The site posed a problem of mixed chemistry: a binder had to cover aromatic and aliphatic side chains while also satisfying the charges and exposed backbone among them, mostly in loops. The target was a lipid/polyisoprenoid-binding YceI-like domain protein from Flavobacteriales, and the binder was an 82-residue minibinder with two helices. Every structure and outcome here was computed rather than measured, with effects on binding inferred from how the modelled interfaces scored.

Target sequence: MKYLGKFFAASAVLFAVACNNAPTETVETTEAEEVATPEVTEATYAVVTDGDEVKWEGFKTYSDGKHTGAIQVTEGQLMTEGGNVVGGSFVIDMKSITNDDLPEEGDYNQAKLIGHLSSADFFDVANHPTATFTITKVEAAAEGEATHKVSGNLNMRGTEKNITFPATINVEDEMVTLTTPEFVIDRTNWNVMYGSKNLESVAKDNLIDNNIKLMVDLKASKA

Starting binder: SLEEMLEEAERRRKEVKKEIDDTAEKIAFDEYENTLESVSEEQRRKNAENIARYKAELRPLLKILDVIDAEIEILEELIAAQ

This is the structural model for those sequences.
């Protein structure tokens, strides 16, 4: 009888230790918002596309295993007013997904992972070859290295949701930079359901974490 | 000792968790490959056999994980009672 009570308490502590390496908190994700009317006066900066503007990490559910890679932005712009970013949009090339941790050859390689991520199981790139991000709000918010909070509509796999993430934005006469710390989205908000624990019919057999870690590094030059 | 048993159980838990994930990833790759029109009938059959085998392997691995979790809980209780 003594073991039952203490055993239960030990179980609670043990449960906390059993988490995988995936992040547990996501950025605020809400319904898509209306894009603000363009300001009367603005300067426009075109994104410099030199590759790897978006870094991604996907996680396995039970172990600390992960896959990592990058995605390219093919075009985009940031609009400024009075030295502040007030709007912008980016086109993300979903055909550019790379993987950097699997081998090029063998039974389980980079090409197979990228092919699967591009399939209807994940991002359905044949039908949704681009994702878009459209800024809806930029707020000054100094926390750690971040200078701002950026909110915007991410349209991915045919679903649009508003996300809010911290960013470091630096506006200069000829250049704007926007970088982020690592931030986290829940892929199921965009109907990317393969291996999701949210599907009761795929119970314990489907073992890919819902959370995706992202990092953004954008540079834009005066248009 | 109880602490040595706990350390071994935790090491084994980590190994079983990795095997579960690795097996699930193999299923995912083979299932995806079988959706491609370019895959030969022979390869398709081989993949289907492997998928069935991997799924059969997952069930006992998930049960083994439950057993190891229970063992760890008991060992922690016994250590706390010392």

Helix 1 of the binder made most of the starting contacts. Its K17, I20 and D21 lay against the target's Y62 loop, its E25 met target K60 and H67, and its F29, Y32 and E33 faced the target stretch from Y108 to S119. This design was the first running best.

E33→Q + L58→K + E76→F ranked far worse, with no reliable binding pose. Binder E33 had formed a salt bridge with target K112, which a neutral glutamine cannot do. On helix 2, L58 had only grazed the target and E76 had no stable contact. The lost charge pair may have mattered, but no mutation was tested alone.

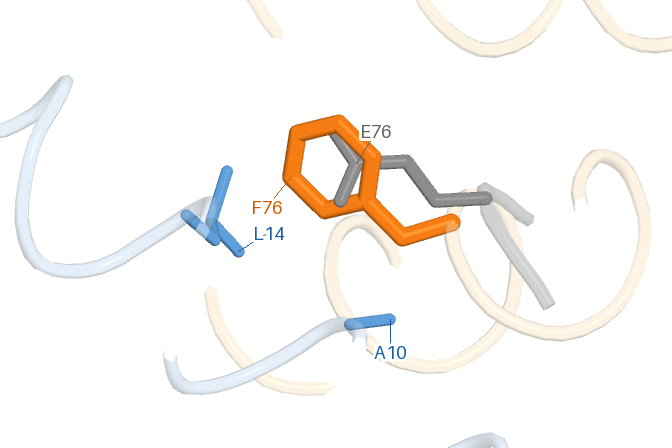
E76→F, overlaid on the earlier pose near target A10 and L14, with the old side chain gray, the new one orange and target residues blue. Throughout, dashed lines are the polar contacts of just the one model drawn; the text counts only contacts that most of the models share.

D21→E + F29→I scored about level with the running best, which stayed in place. The longer acid preserved the hydrogen bonds to the target's Y62 and S63. Isoleucine kept phenylalanine's contacts with target Y108 and L113 and added K112 and H116. However, the binder shifted, and its I20 and A28 left target Y62 and Y194, so gains and losses may have cancelled.

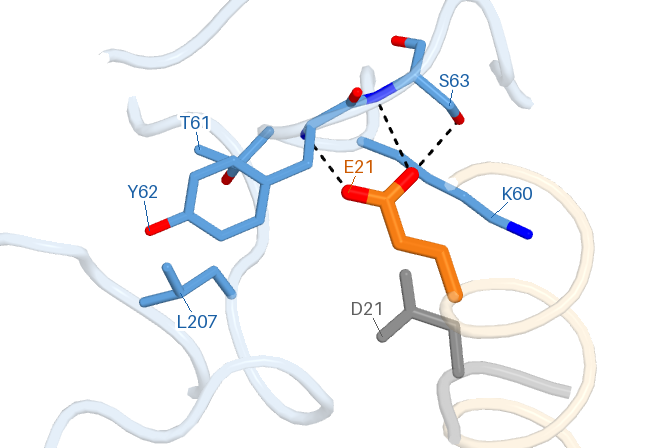
D21→E beside target K60, Y62 and S63.

D21→M + F29→W was far inferior by the score and could not be placed with confidence. Methionine lacks the carboxylate through which binder D21 had bonded to the target loop, and tryptophan is bulkier than the phenylalanine that had rested on target Y108 and L113. Either could have been responsible.

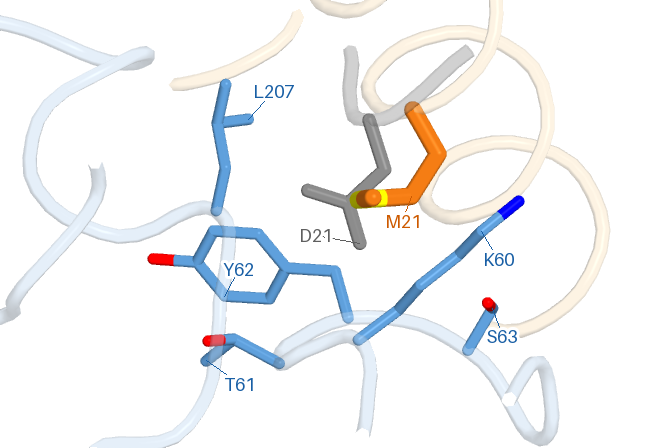
D21→M beside target K60, Y62 and S63.

D21→A + R59→Q + L78→A was predicted to bind more weakly. The binder moved, and its alanine at 21 touched only target K60, with no hydrogen bonds to Y62 or S63. Binder positions 59 and 78 made no lasting contact before or after, making the missing carboxylate the likeliest cause.

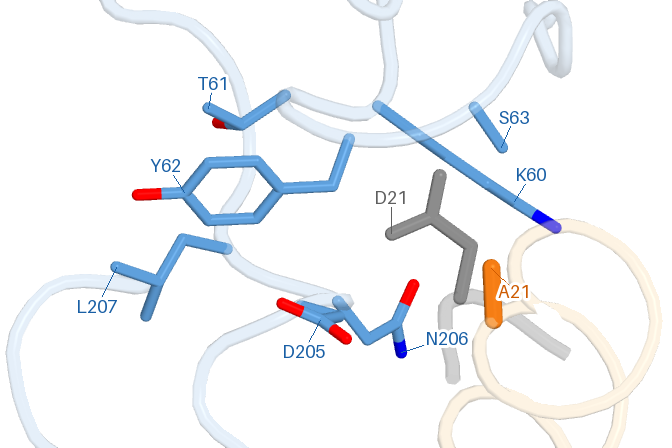
D21→A near target K60, Y62, S63 and D205.

D21→M + L58→T + E73→R ranked far below the running best, and no dependable pose emerged. Binder L58 and E73 had contributed little or no contact. Suspicion again fell on the methionine, which cannot stand in for aspartate as a partner to backbone amides and a serine hydroxyl.

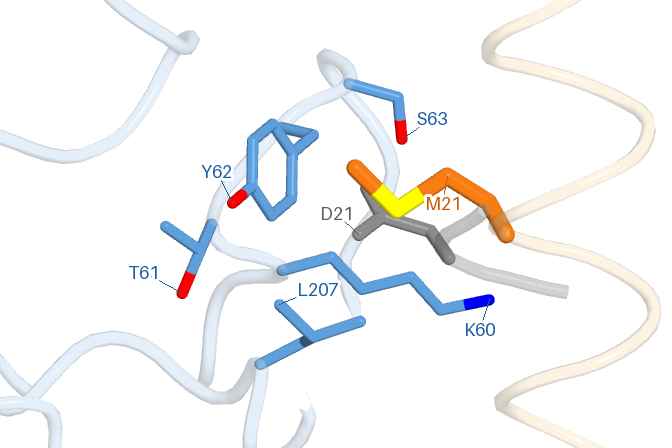
D21→M, overlaid on the earlier pose, with target K60, Y62 and S63.

D21→E + K26→L + Y32→F was inferior by the score. In a shifted pose, glutamate still bonded to the target loop but lost the hydrogen bond to the S63 backbone. Leucine touched target Y108, as lysine had, and also D107. Phenylalanine preserved the packing on target G115, H116 and S119 but lacked the hydroxyl that had bonded to the G115 backbone. These lost bonds may have contributed, although glutamate at 21 had been tolerated earlier.

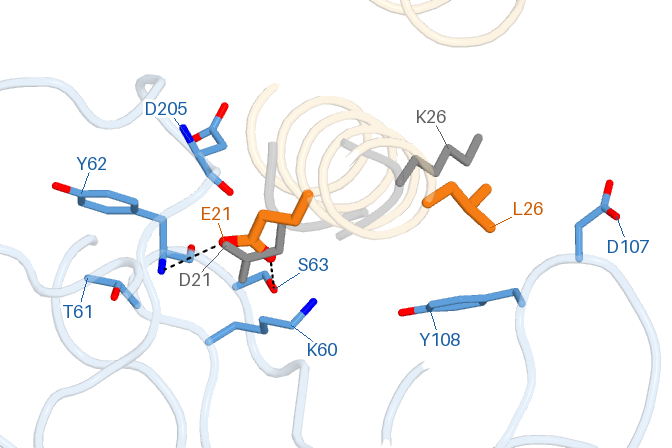
D21→E and K26→L with target Y62, S63, D107 and Y108.

A28→F + E31→I + Y32→E ranked far worse and left the binding pose uncertain. Binder A28 had packed against target Y194, and E31 had hydrogen bonded to it. The mutations added a rigid ring there, removed the hydrogen-bonding group, and put a charge in place of the ring covering target G115 and H116. Their effects could not be separated.

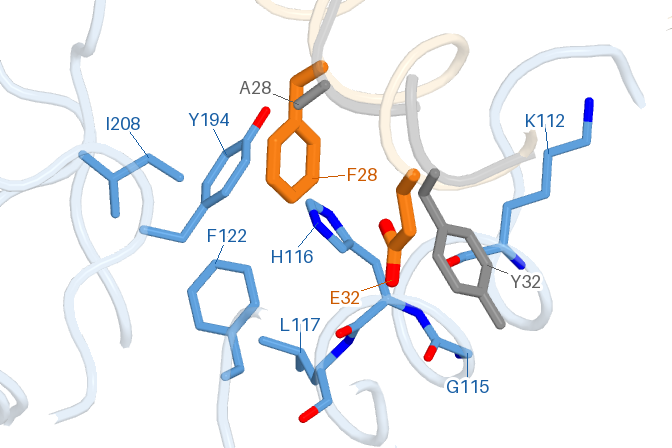
Y32→E and A28→F, overlaid on the earlier pose, with target G115, H116 and Y194.

A28→M + L62→W left the ranking essentially unchanged and was not kept. Methionine stayed on target Y194 and reached I208, while the tryptophan on helix 2 added target D205 to the existing K204 contact. With a shift in pose, both larger side chains were accommodated, but the extra contact brought no evident benefit.

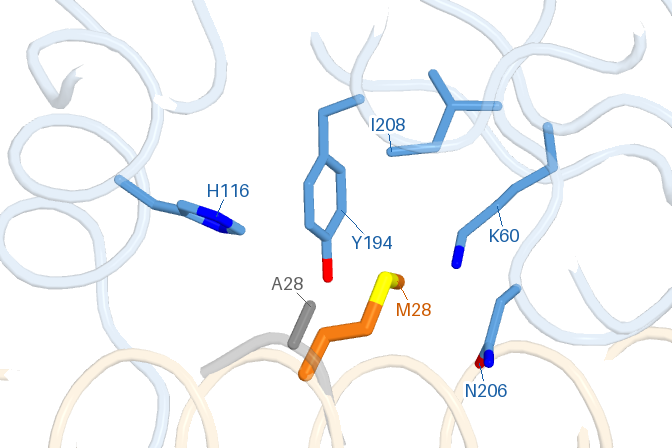
A28→M near target Y194 and I208.

K17→R + E77→L + L78→F also tied, roughly, with the running best and was set aside. Arginine lay against target Y62 as lysine had and added a hydrogen bond to its backbone. Binder positions 77 and 78 remained without stable contacts. Either long, basic side chain seemed acceptable at 17.

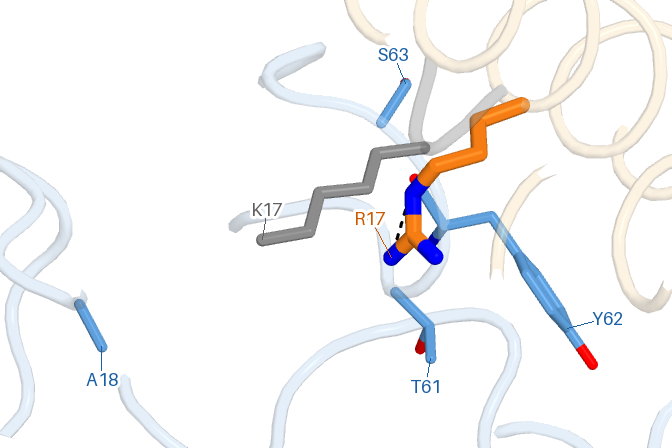
K17→R beside target Y62 and S63.

For E25→Q + E77→F, predicted binding was weaker. Binder E25 had made a salt bridge with target K60 and a hydrogen bond to H67, whereas glutamine managed only a hydrogen bond to K60. Binder D21 took up the salt bridge but lost its bonds to the backbone of target Y62 and S63. Since position 77 stayed off the interface, removing one charge probably disturbed the neighboring polar network.

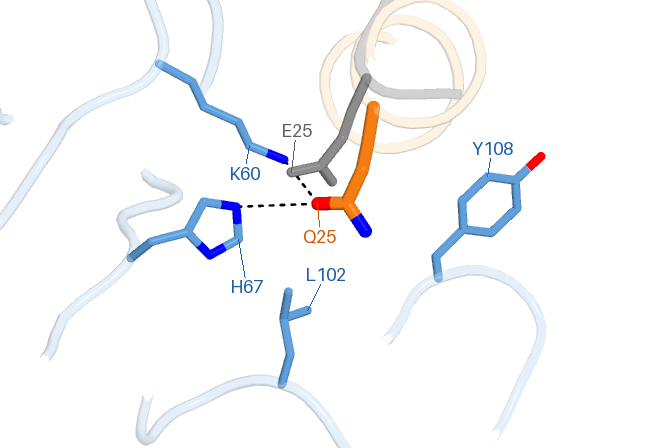
E25→Q with target K60, H67 and Y108.

R13→Q + F29→L ranked better and became the running best. Leucine held on to target Y108 and L113 and added K112 and H116. As the pose adjusted, binder D30 hydrogen bonded to target Y108 and binder K17 reached S63. Position 13 merely lost a marginal contact, so leucine was the likelier contributor. Isoleucine had reached the same residues without a gain, though in a design that also altered position 21.

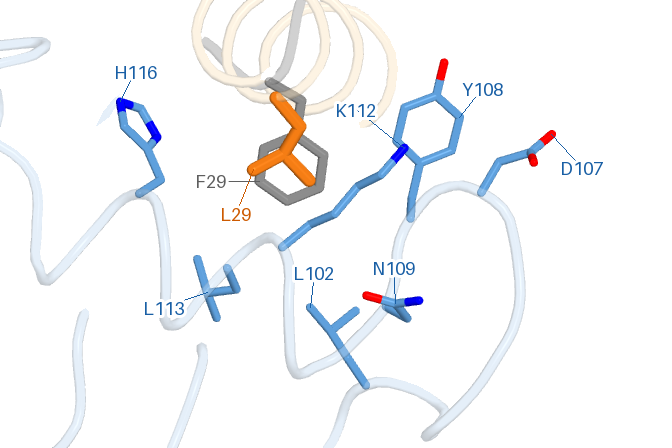
F29→L among target Y108, K112, L113 and H116.

K26→Y + A28→W + D30→M fell far behind the new running best, and the binder adopted a different pose. Tryptophan touched target Y108, Y194 and I208, but binder positions 26 and 30 both lost Y108, including the hydrogen bond from D30. A large ring in alanine's place may have pushed the helix out of position, where flexible methionine had been tolerated.

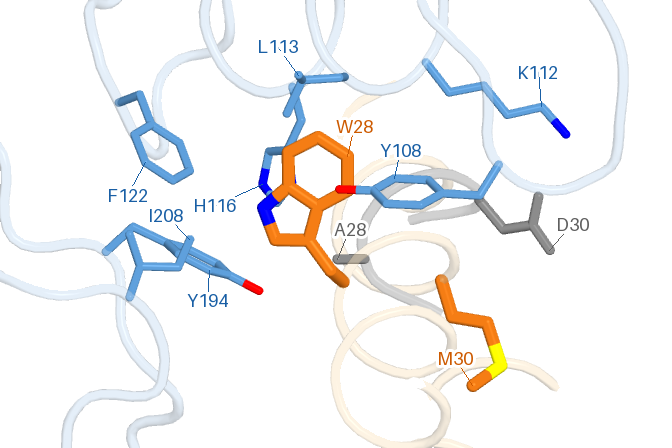
A28→W and D30→M with target Y108, Y194 and I208.

E33→W + L62→F + A80→D was predicted to bind more tightly, and all three mutations were carried forward. Tryptophan gave up the salt bridge to target K112 but packed against K112 and G115 and hydrogen bonded to the K112 backbone. A flat ring plausibly suits the surface left open by a glycine, and the result showed that the charge at 33 was replaceable. The binder's new F62 settled on target D205, as did its I20 and A24 in the shifted pose, while D80 made no stable contact. These gains apparently outweighed losses around target K60, Y62 and S63.

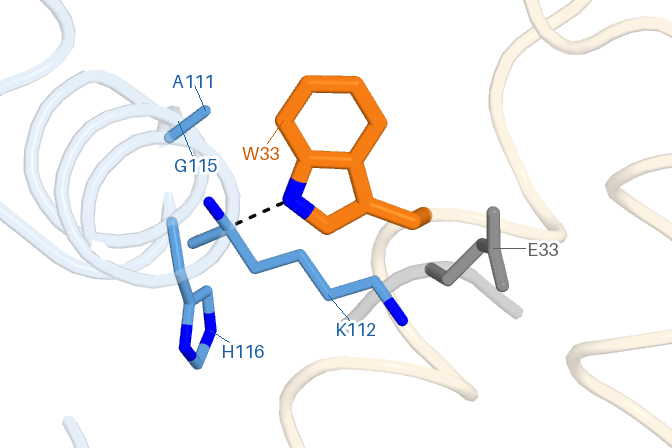
E33→W beside target K112 and G115.

E7→L + K18→R + F62→Y was superior by the score and took over as the running best. Lysine at 18 had touched only target G65, but arginine spread across S63, D64 and G65 and formed a salt bridge with D64. The hydroxyl of the binder's new Y62 allowed a hydrogen bond to target D205, and position 7 stayed clear of the interface. Giving partners to these aspartates probably explained the gain, even though binder E25 lost its salt bridge to target K60.

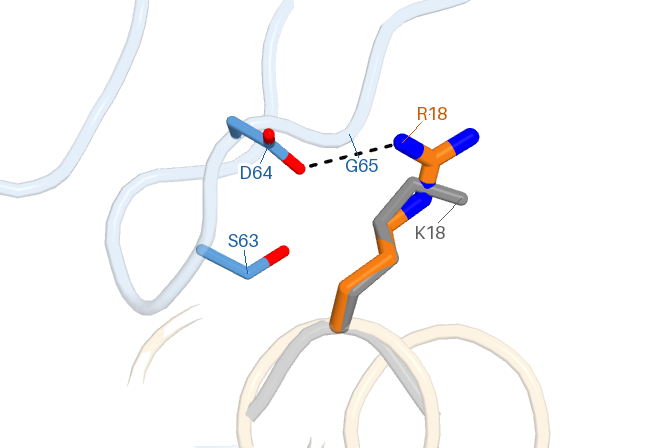
K18→R with target S63, D64 and G65, the old binder overlaid on the new pose.

E25→R + L29→Q + E76→R ranked far worse, without a credible pose. Binder E25 had been hydrogen bonded to target H67 and Y108, and arginine reversed its charge near target K60. Glutamine brought a polar amide to the patch that leucine had filled. Both looked more consequential than the mutation at 76, which had no stable contact to lose.

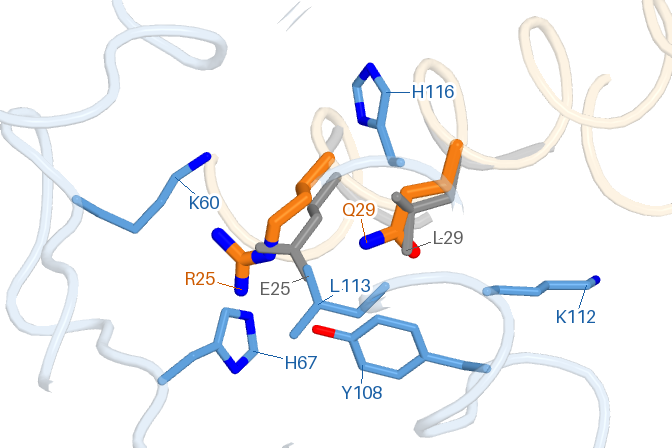
L29→Q and E25→R, overlaid on the earlier pose, with target K60, H67, Y108 and L113.

K17→E + R18→E + Y62→F was predicted to bind far more weakly. Glutamate at 17 only brushed the target's Y62 and S63, and glutamate at 18 lost the salt bridge to target D64, which it would be expected to repel. The binder's F62 touched target V202 instead of bonding to D205. Salt bridges from binder D22 and E25 to target K60 returned in the shifted pose but evidently did not compensate.

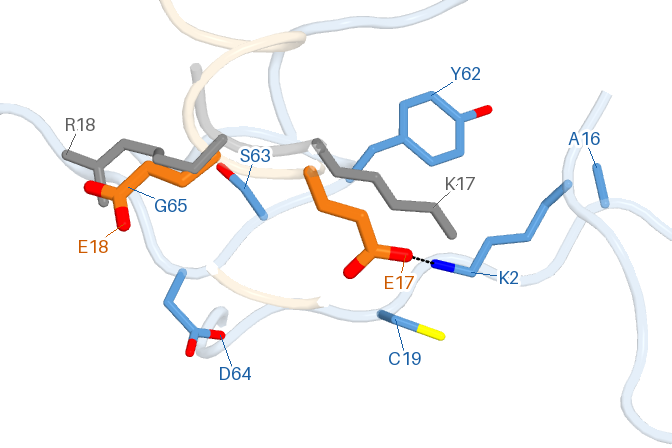
R18→E and K17→E with target Y62, S63 and D64.

K17→Q + L29→H proved far inferior by the score. Glutamine made only glancing contacts where lysine had packed on target Y62. Histidine hydrogen bonded to target Y108 and H116 but lost K112, and elsewhere binder D21 and N50 lost bonds to the target's S63 backbone and D107. New salt bridges also appeared, so the contacts did not fully explain the size of the drop. Placing a polar ring against target L113 may have been costly.

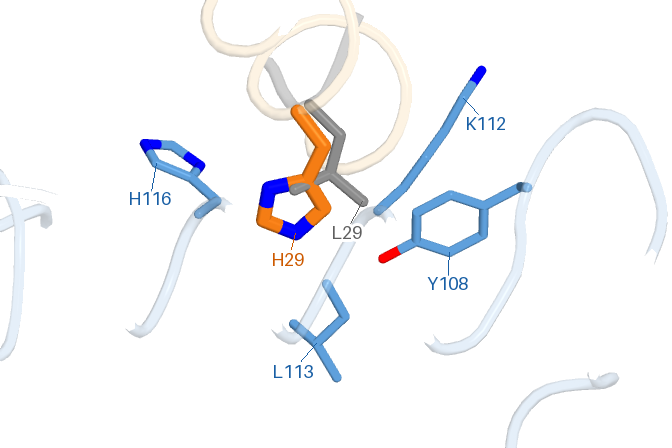
L29→H among target Y108, K112, L113 and H116.

E25→L + L29→N + Y54→V ranked far worse, and the binder sat in a different pose. Binder positions 25 and 29 both abandoned their former partners for the region around target Y194, and position 54 lost its faint contact with target D107. Replacing an acid with a hydrocarbon, and a hydrocarbon with an amide, probably spoiled the chemical match to the original site.

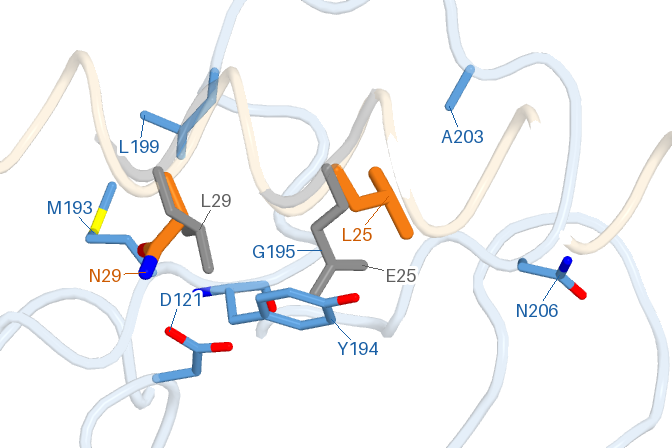
E25→L and L29→N near target Y194, G195 and N206, the old binder overlaid on the new pose.

The best design overall was the one reached with E7→L + K18→R + F62→Y. It ranked far better than the start, had a confidently predicted interface, and differed from the starting binder by E7→L + R13→Q + K18→R + F29→L + E33→W + L62→Y + A80→D.

Final binder: SLEEMLLEAERRQKEVKREIDDTAEKIALDEYWNTLESVSEEQRRKNAENIARYKAELRPLYKILDVIDAEIEILEELIDAQ

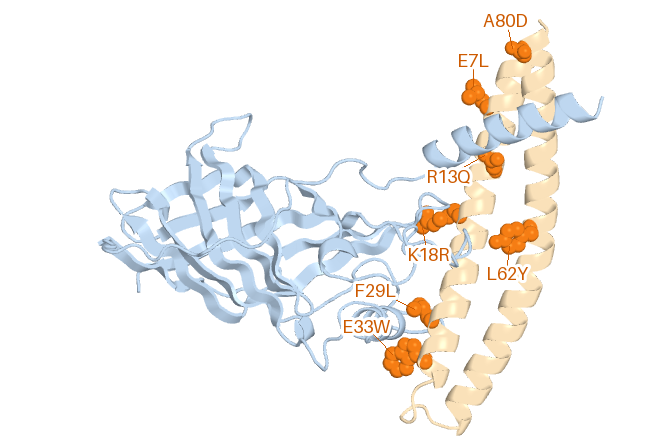
The final complex, with the target pale blue, the binder pale orange and side chains that differ from the start shown as orange spheres.

The predictions favored a helix 1 that changed character along its length, although every design combined mutations and individual roles remained inferences. At the target's Y62–G65 loop, they favored a long, basic side chain at binder position 17 to lie on Y62, arginine at 18 to pair with D64, and an acid at 21 to hydrogen bond to S63. An acid at binder position 25 suited target H67 and Y108. Further along, they favored leucine at 29 among target Y108, K112, L113 and H116, followed by tyrosine at 32 against H116 and S119 and tryptophan at 33 against K112 and G115.

Polar contacts completed the modelled interface: binder K14 met target D64, D30 and N47 met target K112, K46 and N50 met target D107, and the binder's Y62 bonded to target D205. The predictions disfavored designs that removed the acid at binder position 21 or 25, put acids at 17 and 18, placed a large ring at 28, or made 29 polar.